A binder at this site on PptA, a phenylpyruvate tautomerase from Spirochaetales, faced a mixed chemical problem. Small helical residues and an aromatic ring offered nonpolar surface to cover, but charged and polar side chains lay close by, and these are costly to bury without a partner. The binder was a nanobody. Its structures, and the effect of each edit on binding, came from computation rather than experiment.

Target sequence: MPLVKISVRDSWTSERIKELNKVVHEGLVSALKIEDRDFFHRVYKFSKEDFVFPDFKSENFMIIELHLFPGRTDEQKEAVYREICQNVGKLGVAPADIFIQIIEQPDINWGIGGKARK

Starting nanobody: QVQLQESGGGLVQAGGSLRLSCAASGYSISNYLMGWYRQAPGKEREFVAAIDTDGITFYADSVKGRFTISRDNAKNTVYLQMNSLKPEDTAVYYCAAYQTRGVMRMYWGQGTQVTVSS

This is the structural model for those sequences.
Amino acid sequence: MPLVKISVRDSWTSERIKELNKVVHEGLVSALKIEDRDFFHRVYKFSKEDFVFPDFKSENFMIIELHLFPGRTDEQKEAVYREICQNVGKLGVAPADIFIQIIEQPDINWGIGGKARK
Amino acid sequence: QVQLQESGGGLVQAGGSLRLSCAASGYSISNYLMGWYRQAPGKEREFVAAIDTDGITFYADSVKGRFTISRDNAKNTVYLQMNSLKPEDTAVYYCAAYQTRGVMRMYWGQGTQVTVSS
Repeated sequence: MPLVKISVRDSWTSERIKELNKVVHEGLVSALKIEDRDFFHRVYKFSKEDFVFPDFKSENFMIIELHLFPGRTDEQKEAVYREICQNVGKLGVAPADIFIQIIEQPDINWGIGGKARK
Repeated sequence: QVQLQESGGGLVQAGGSLRLSCAASGYSISNYLMGWYRQAPGKEREFVAAIDTDGITFYADSVKGRFTISRDNAKNTVYLQMNSLKPEDTAVYYCAAYQTRGVMRMYWGQGTQVTVSS
């Protein structure tokens, strides 16, 4: 069950963001074998002044933060990077513009329905 | 020092084909994400195609199905086969090498002009 945060420029339209969420999620389903309903995304749109990155990045630059339960293997993490870049690339986004960070937290750090995941 | 030299640009009729080459020296391309970008006058440089160290390819939506990127690590060369060319493909095309492991760096070629007449 990943919590997904995607940071993009405010030039992204609502329709393009809908497609972005879909193809990122499909990459997670493929790489991590999560269920399709495990779809928890937040998209953050930044003005030009509020999203600073090196000049070799384009207006398609994005940061994708993936908050995961612990226990994923290195192979699964590599598949996440590959599958997401491949899927988002079909939208015309260069792989050099896709910056992915995996953030794992121990089970005690996940609270759902007032209880720790354990 | 990394050096990239493009060749194969020129003038071509709409519907025609061109093949761009990018010869690298000073390093082996086998360890780099290689890509093609283009810049039309008065526009920002935009992503065209990329190929990673495992041979996985990425394409901008505007060129998908018409352009094919490939690499020949033995010849230290990257290619862009451009078919079904349109006037909107007119641009200077740049080869790029992107280092995704370790220190992130992008190296650029000098560019080659592609002009598509209607």

Numbering runs sequentially along each chain, not by an antibody scheme. In the starting model, the nanobody's Leu33, Phe47, Ala50 and Phe58 gathered around the target's Pro95, while its Tyr98 and Met106 lay against the target's Phe56. Each trial was compared with the reference, the best design up to that point, beginning with this one.

## Trial 1: positions 59 and 98

Arginine in place of Tyr59 (CDR2) and lysine in place of Tyr98 (CDR3) gave a large predicted loss. Tyr59 had only grazed the target, but Tyr98 had touched the target's Phe56 and Ala96 and hydrogen-bonded to its Lys57. The variant could not be placed reliably. Repulsion from Lys57 was a plausible cause, though the two edits were not separated.

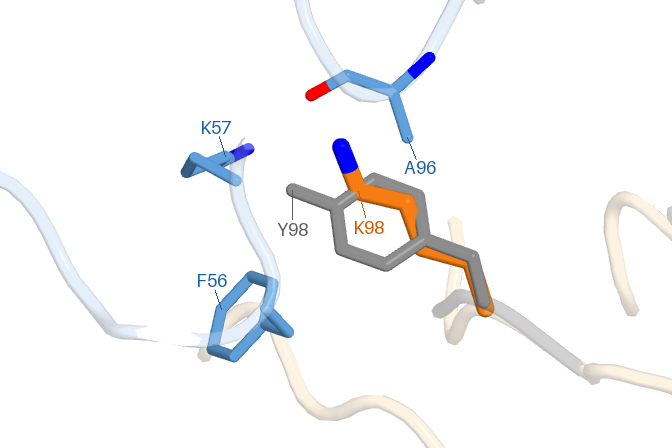
Lysine in place of Tyr98, laid onto the reference pose, with the old side chain gray, the new one orange and the target's Phe56, Lys57 and Ala96 blue. Only one of the repeated predictions is pictured each time, with dashes for its possible hydrogen bonds; the text follows the consensus of the predictions, so the two can differ.

## Trial 2: positions 33 and 58

With aspartate in place of Leu33 (CDR1) and isoleucine in place of Phe58 (CDR2), the design scored below the reference. Leu33 had covered the target's Pro95 and Ala96, and Phe58 its Cys85, Gln86 and Pro95. The new binding mode was uncertain. Either a charge on nonpolar surface or the missing ring could have been responsible.

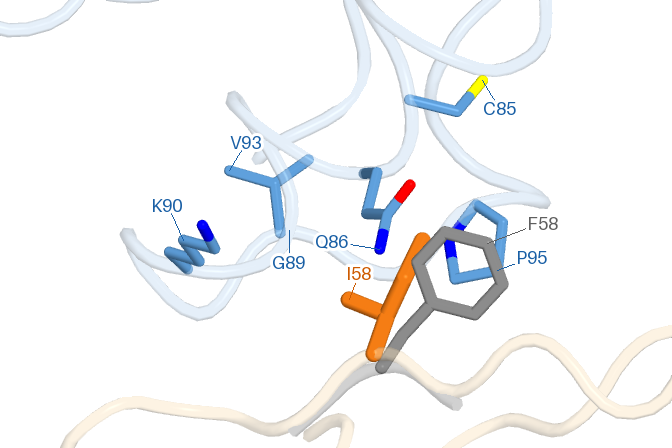
Isoleucine in place of Phe58, overlaid on the reference pose near the target's Cys85, Gln86 and Pro95.

## Trial 3: position 98

Phenylalanine in place of Tyr98 left predicted binding about unchanged. The ring still met the target's Phe56 and Ala96, while the hydrogen bond to Lys57 went with the hydroxyl. That bond apparently added little, as is common where water can substitute.

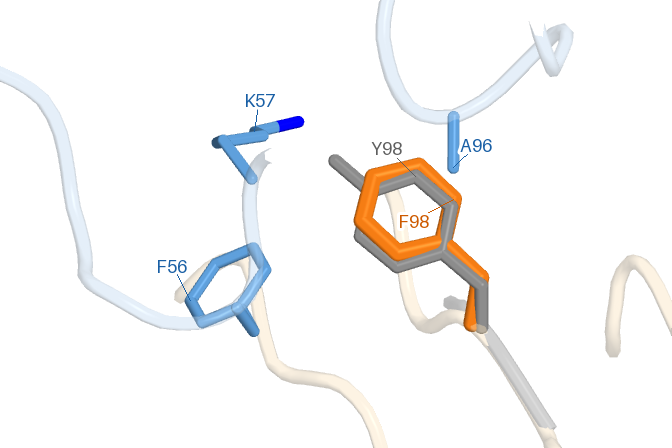
Phenylalanine in place of Tyr98, with the target's Phe56, Lys57 and Ala96.

## Trial 4: positions 56, 58 and 106

Aspartate in place of both Ile56 and Phe58, with glycine in place of Met106, made a far poorer predicted binder. Ile56 had rested on the target's Arg82 and Gln86, Phe58 on Pro95 and its neighbours, and Met106 on Phe56. No dependable pose emerged, probably because so much nonpolar contact was removed at once.

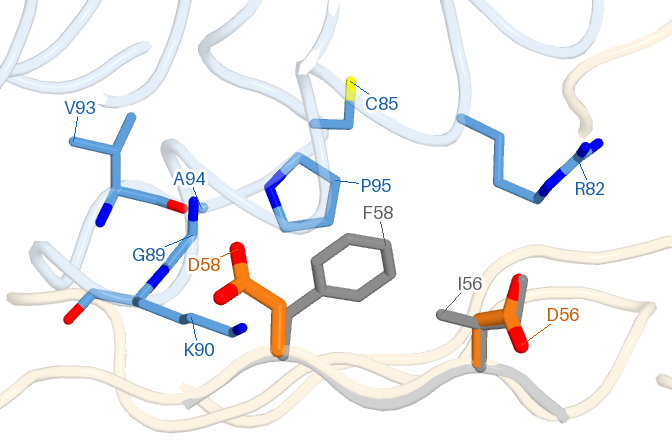
Aspartate in place of Ile56 and Phe58, laid onto the reference pose by the target's Arg82, Cys85 and Pro95.

## Trial 5: positions 56, 58 and 59

Valine in place of both Ile56 and Phe58, with leucine in place of Tyr59, scored about level with the reference. Val56 kept the old contacts, and Val58 held the target's Gln86 and Pro95 while trading Cys85 for Gly89. Leu59 remained peripheral, and the nanobody's Asp61 reached the target's Lys90. In this combination, a ring at 58 was dispensable.

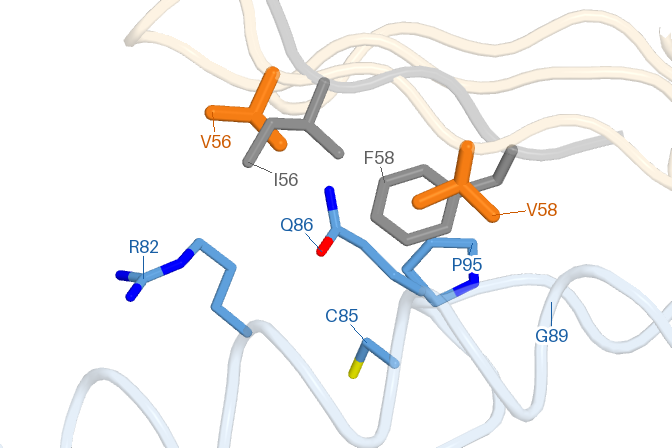
Valine in place of Ile56 and Phe58, with the target's Arg82, Gln86, Gly89 and Pro95.

## Trial 6: position 98

Arginine in place of Tyr98 scored far below the reference. The tyrosine's contacts with the target's Phe56, Lys57 and Ala96 gave way to an unresolved pose. As a lone edit, it strengthened the inference that positive charge was unwelcome beside Lys57.

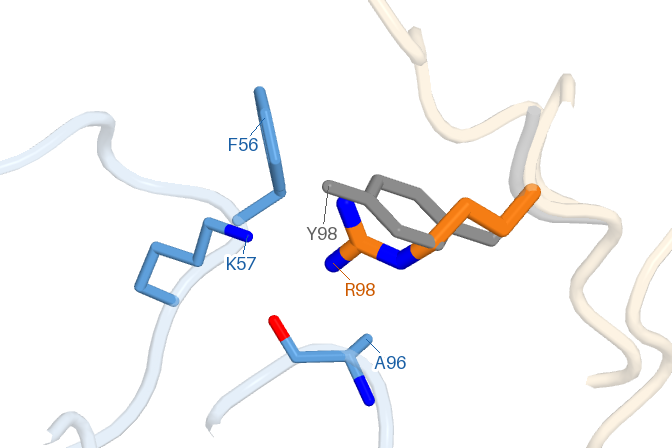
Arginine in place of Tyr98, overlaid on the reference pose by the target's Phe56, Lys57 and Ala96.

## Trial 7: position 98

Glutamate in place of Tyr98 brought neither a predicted gain nor a loss. It gave up the target's Phe56, kept Ala96 and formed a salt bridge with Lys57, which may have offset the missing ring. Elsewhere, the nanobody's Thr57 and Asp61 engaged the target's Gln86 and Lys90, while Ile56 left Gln86.

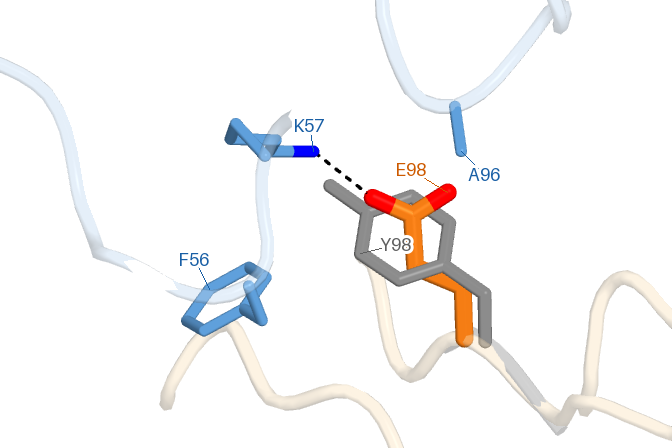
Glutamate in place of Tyr98, with the target's Phe56, Lys57 and Ala96.

## Trial 8: position 58

Leucine in place of Phe58 was a poorer predicted binder. The ring had spanned the target's Cys85, Gln86 and Pro95, and without it the model settled on no firm arrangement. Being hydrophobic was apparently not enough here.

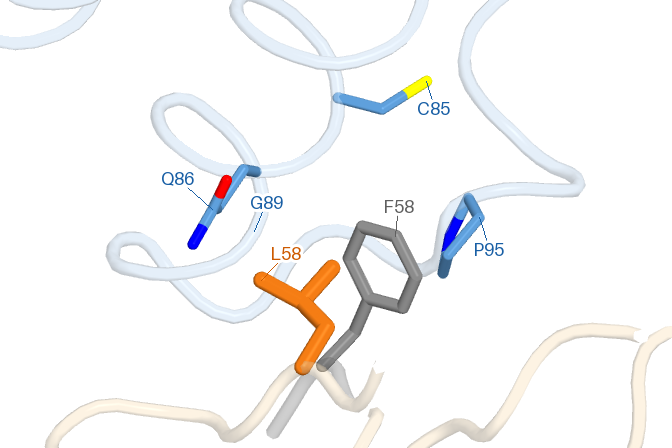
Leucine in place of Phe58, with the target's Cys85, Gln86, Gly89 and Pro95.

## Trial 9: position 58

Methionine in place of Phe58 also produced a predicted loss, with the pose again in doubt. A flexible chain may have covered the target's Cys85 and Pro95 less well than a flat ring. Why valine had been tolerated remained unclear, though its companion edits may have compensated.

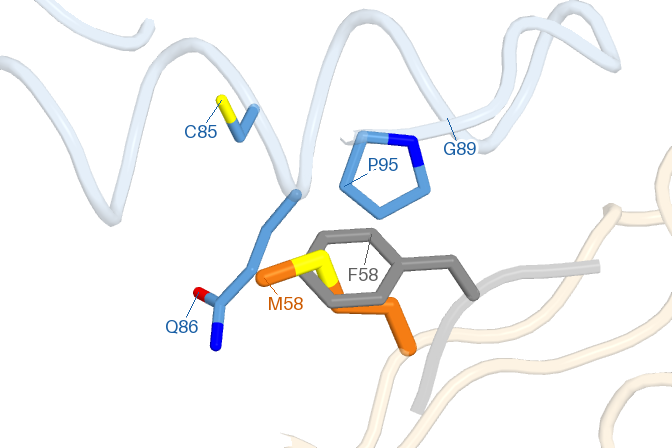
Methionine in place of Phe58, with the target's Cys85, Gln86, Gly89 and Pro95.

## Trial 10: position 59

Asparagine in place of Tyr59 gave a large predicted gain and became the reference. Like tyrosine, it only brushed the target's Gly89 and Lys90, so its own contacts did not explain the result. Nearby, the nanobody's Phe47 reached the target's Gly89, Thr57 made a backbone hydrogen bond to Gln86, and Asp61 bonded to Lys90 backbone to backbone, while Ile56 lost Gln86. The effect may have been indirect, through how this stretch sat against the helix.

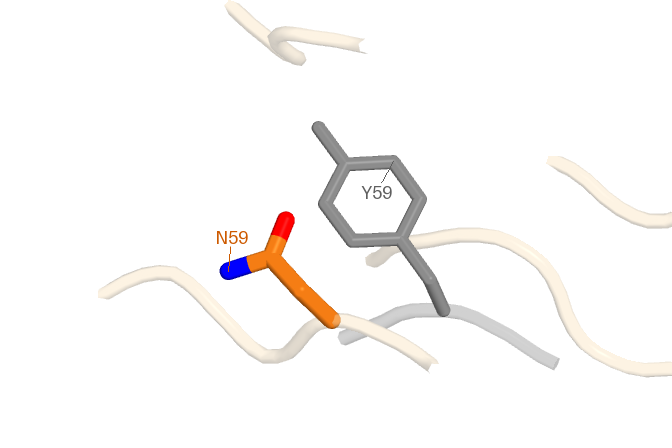
Asparagine in place of Tyr59, with no target residue near enough to be drawn.

## Trial 11: positions 33, 56 and 57

Tyrosine in place of Leu33, glutamine in place of Ile56 and serine in place of Thr57 together scored far below the new reference. The original residues had contacted the target's Pro95, Arg82 and Gln86, respectively, and the variant lacked a trustworthy pose. Crowding at Pro95 was one possibility, but no single edit could be blamed.

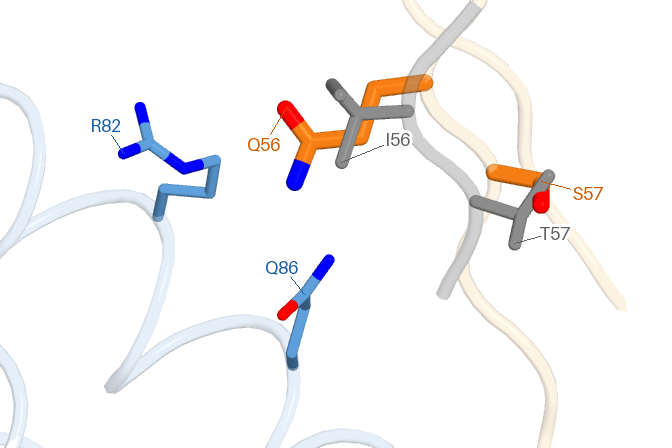
Glutamine in place of Ile56 and serine in place of Thr57, with the target's Arg82 and Gln86.

## Trial 12: position 56

Leucine in place of Ile56 led to a predicted loss. It kept the target's Arg82 and added Gln86, so the contacts offered no explanation. Branching next to the backbone, which isoleucine and valine share, may have suited this loop better.

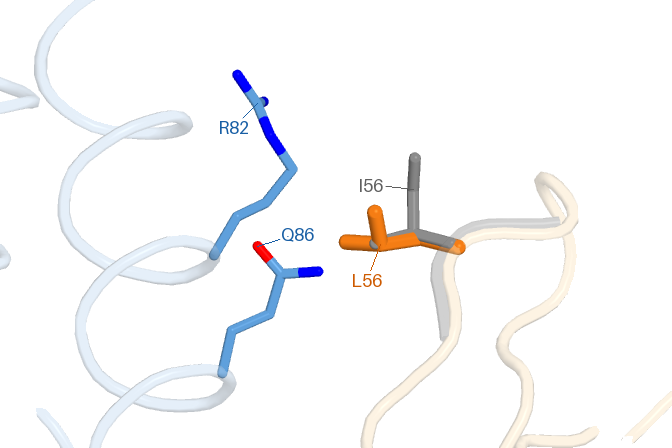
Leucine in place of Ile56, with the target's Arg82 and Gln86.

## Trial 13: position 98

Aspartate in place of Tyr98 scored below the reference. It retained the target's Ala96 but lost Phe56 and Lys57, and the nanobody's Phe47 slipped off the target's Gly89. One methylene shorter than glutamate, aspartate seemingly could not reach the salt bridge that might have repaid the lost ring.

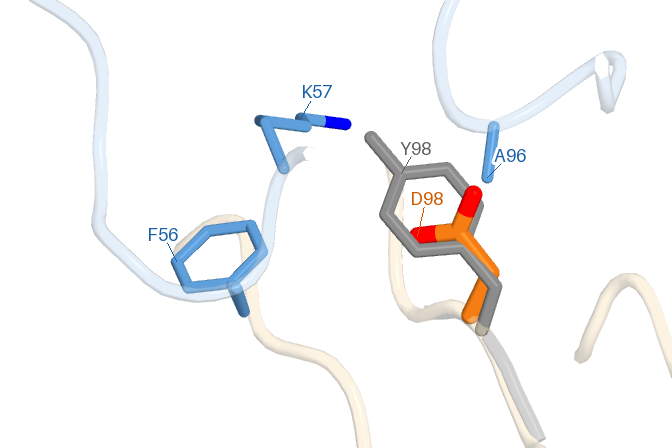
Aspartate in place of Tyr98, with the target's Phe56, Lys57 and Ala96.

## Trial 14: positions 58 and 106

Leucine in place of Phe58 and valine in place of Met106 made a much poorer predicted binder, of uncertain pose. The leucine had already been unfavorable alone in the starting design. Shortening residue 106 may also have uncovered the target's Phe56.

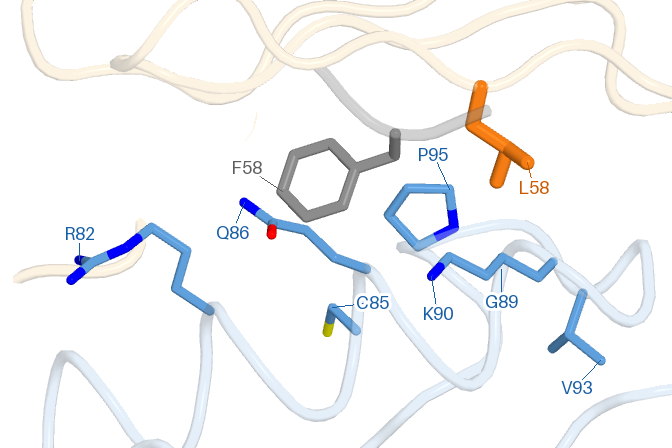
Leucine in place of Phe58, with the target's Cys85, Gln86 and Pro95 among its neighbours.

## Trial 15: positions 58 and 102

Tyrosine in place of Phe58 and proline in place of Gly102 (CDR3) scored above the reference, and both were carried forward. Tyr58 kept the target's Cys85, Gln86 and Pro95. Neither residue at 102 touched the target steadily, but the nanobody's Met104 gained contact with the target's Phe99. Proline may have stiffened the loop, although the credit could not be divided.

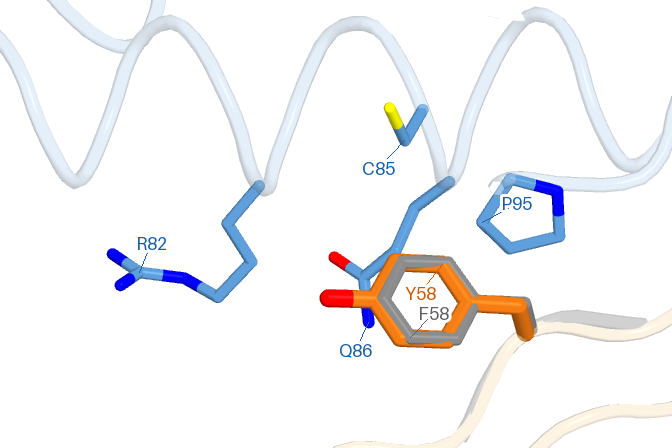
Tyrosine in place of Phe58, with the target's Arg82, Cys85, Gln86 and Pro95.

## Trial 16: positions 33, 59 and 104

Valine in place of Leu33, phenylalanine in place of Asn59 and glutamate in place of Met104 yielded a better predicted binder, the next reference. Val33 stayed on the target's Pro95, and Phe59 remained marginal. Glu104 kept the target's Phe56, gave up Phe99 and formed a salt bridge with Lys57.

The pose also shifted. The nanobody's Tyr58 reached the target's Gly89 and Lys64 bonded to the backbone of Lys90, while Tyr37, Phe47 and Ile56 lost Ala94, Gly89 and Arg82, respectively. The nanobody's Glu44 came near the target's like-charged Glu59. The salt bridge was an attractive explanation for the gain, but was never tested alone.

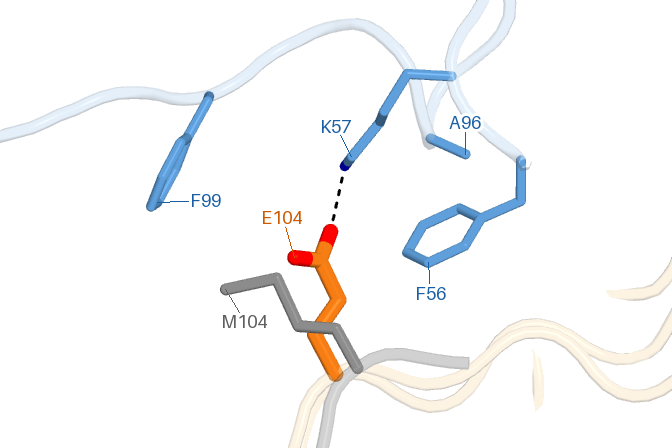
Glutamate in place of Met104, with the target's Phe56, Lys57, Ala96 and Phe99.

## Trial 17: position 58

Phenylalanine in place of Tyr58 scored about the same as the reference, which was retained. The ring held the target's Cys85, Gly89 and Pro95 but lost Gln86. The nanobody's Arg45 bonded to the backbone of the target's Asp55, and Glu44 moved away from Glu59. The hydroxyl seemed to matter little in this setting.

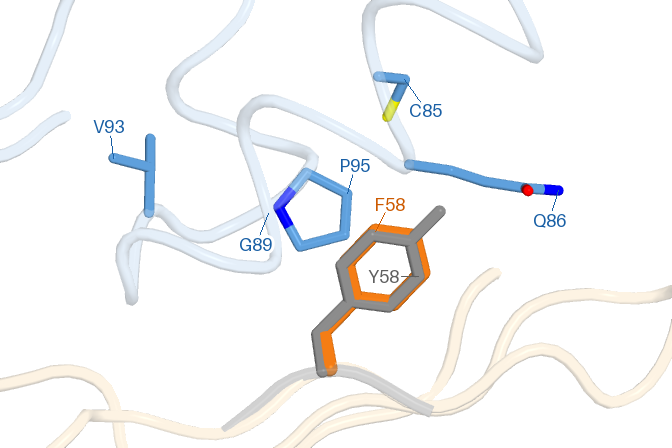
Phenylalanine in place of Tyr58, with the target's Cys85, Gln86, Gly89 and Pro95.

## Trial 18: position 98

Valine in place of Tyr98 caused a large predicted loss. Tyrosine had still touched the target's Ala96, whereas valine made no lasting contact, and the nanobody's Val33 came off the target's Pro95. The larger side chain may have supported the neighbouring packing as well as making its own.

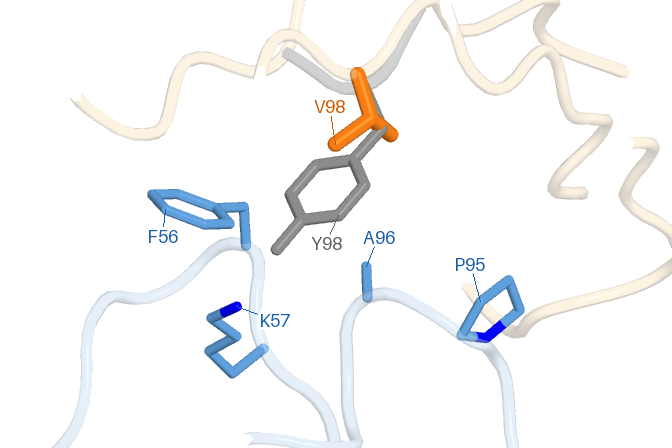
Valine in place of Tyr98, with the target's Phe56, Lys57, Pro95 and Ala96.

## The resulting design

The best design came from trial 16 and was a far better predicted binder than the start, with a confidently modelled interface. It differed from the start by Val33, Tyr58, Phe59, Pro102 and Glu104.

Final nanobody: QVQLQESGGGLVQAGGSLRLSCAASGYSISNYVMGWYRQAPGKEREFVAAIDTDGITYFADSVKGRFTISRDNAKNTVYLQMNSLKPEDTAVYYCAAYQTRPVERMYWGQGTQVTVSS

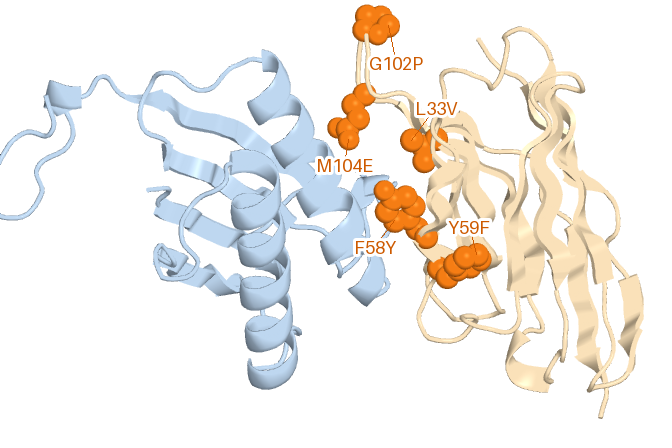
The whole final complex, with the target pale blue, the nanobody pale orange and side chains that differ from the start as orange spheres.

The predictions favored nonpolar cover for the target's Pro95, supplied by the nanobody's Phe47, Ala50, an aliphatic residue at 33 and an aromatic ring at 58. Phenylalanine and tyrosine served about equally at 58, and isoleucine was preferred to leucine at 56. Position 59 mattered despite scant contact, without revealing a simple side-chain rule.

Around the target's Phe56, Lys57 and Ala96, the predictions favored an aromatic residue at 98, or a glutamate long enough to reach the lysine. In the best design, Glu104 paired with that lysine and joined Met106 and Trp108 against Phe56. They disfavored positive charge or short side chains at 98, leucine or methionine at 58, and combinations that put aspartate into the nonpolar patch around Pro95.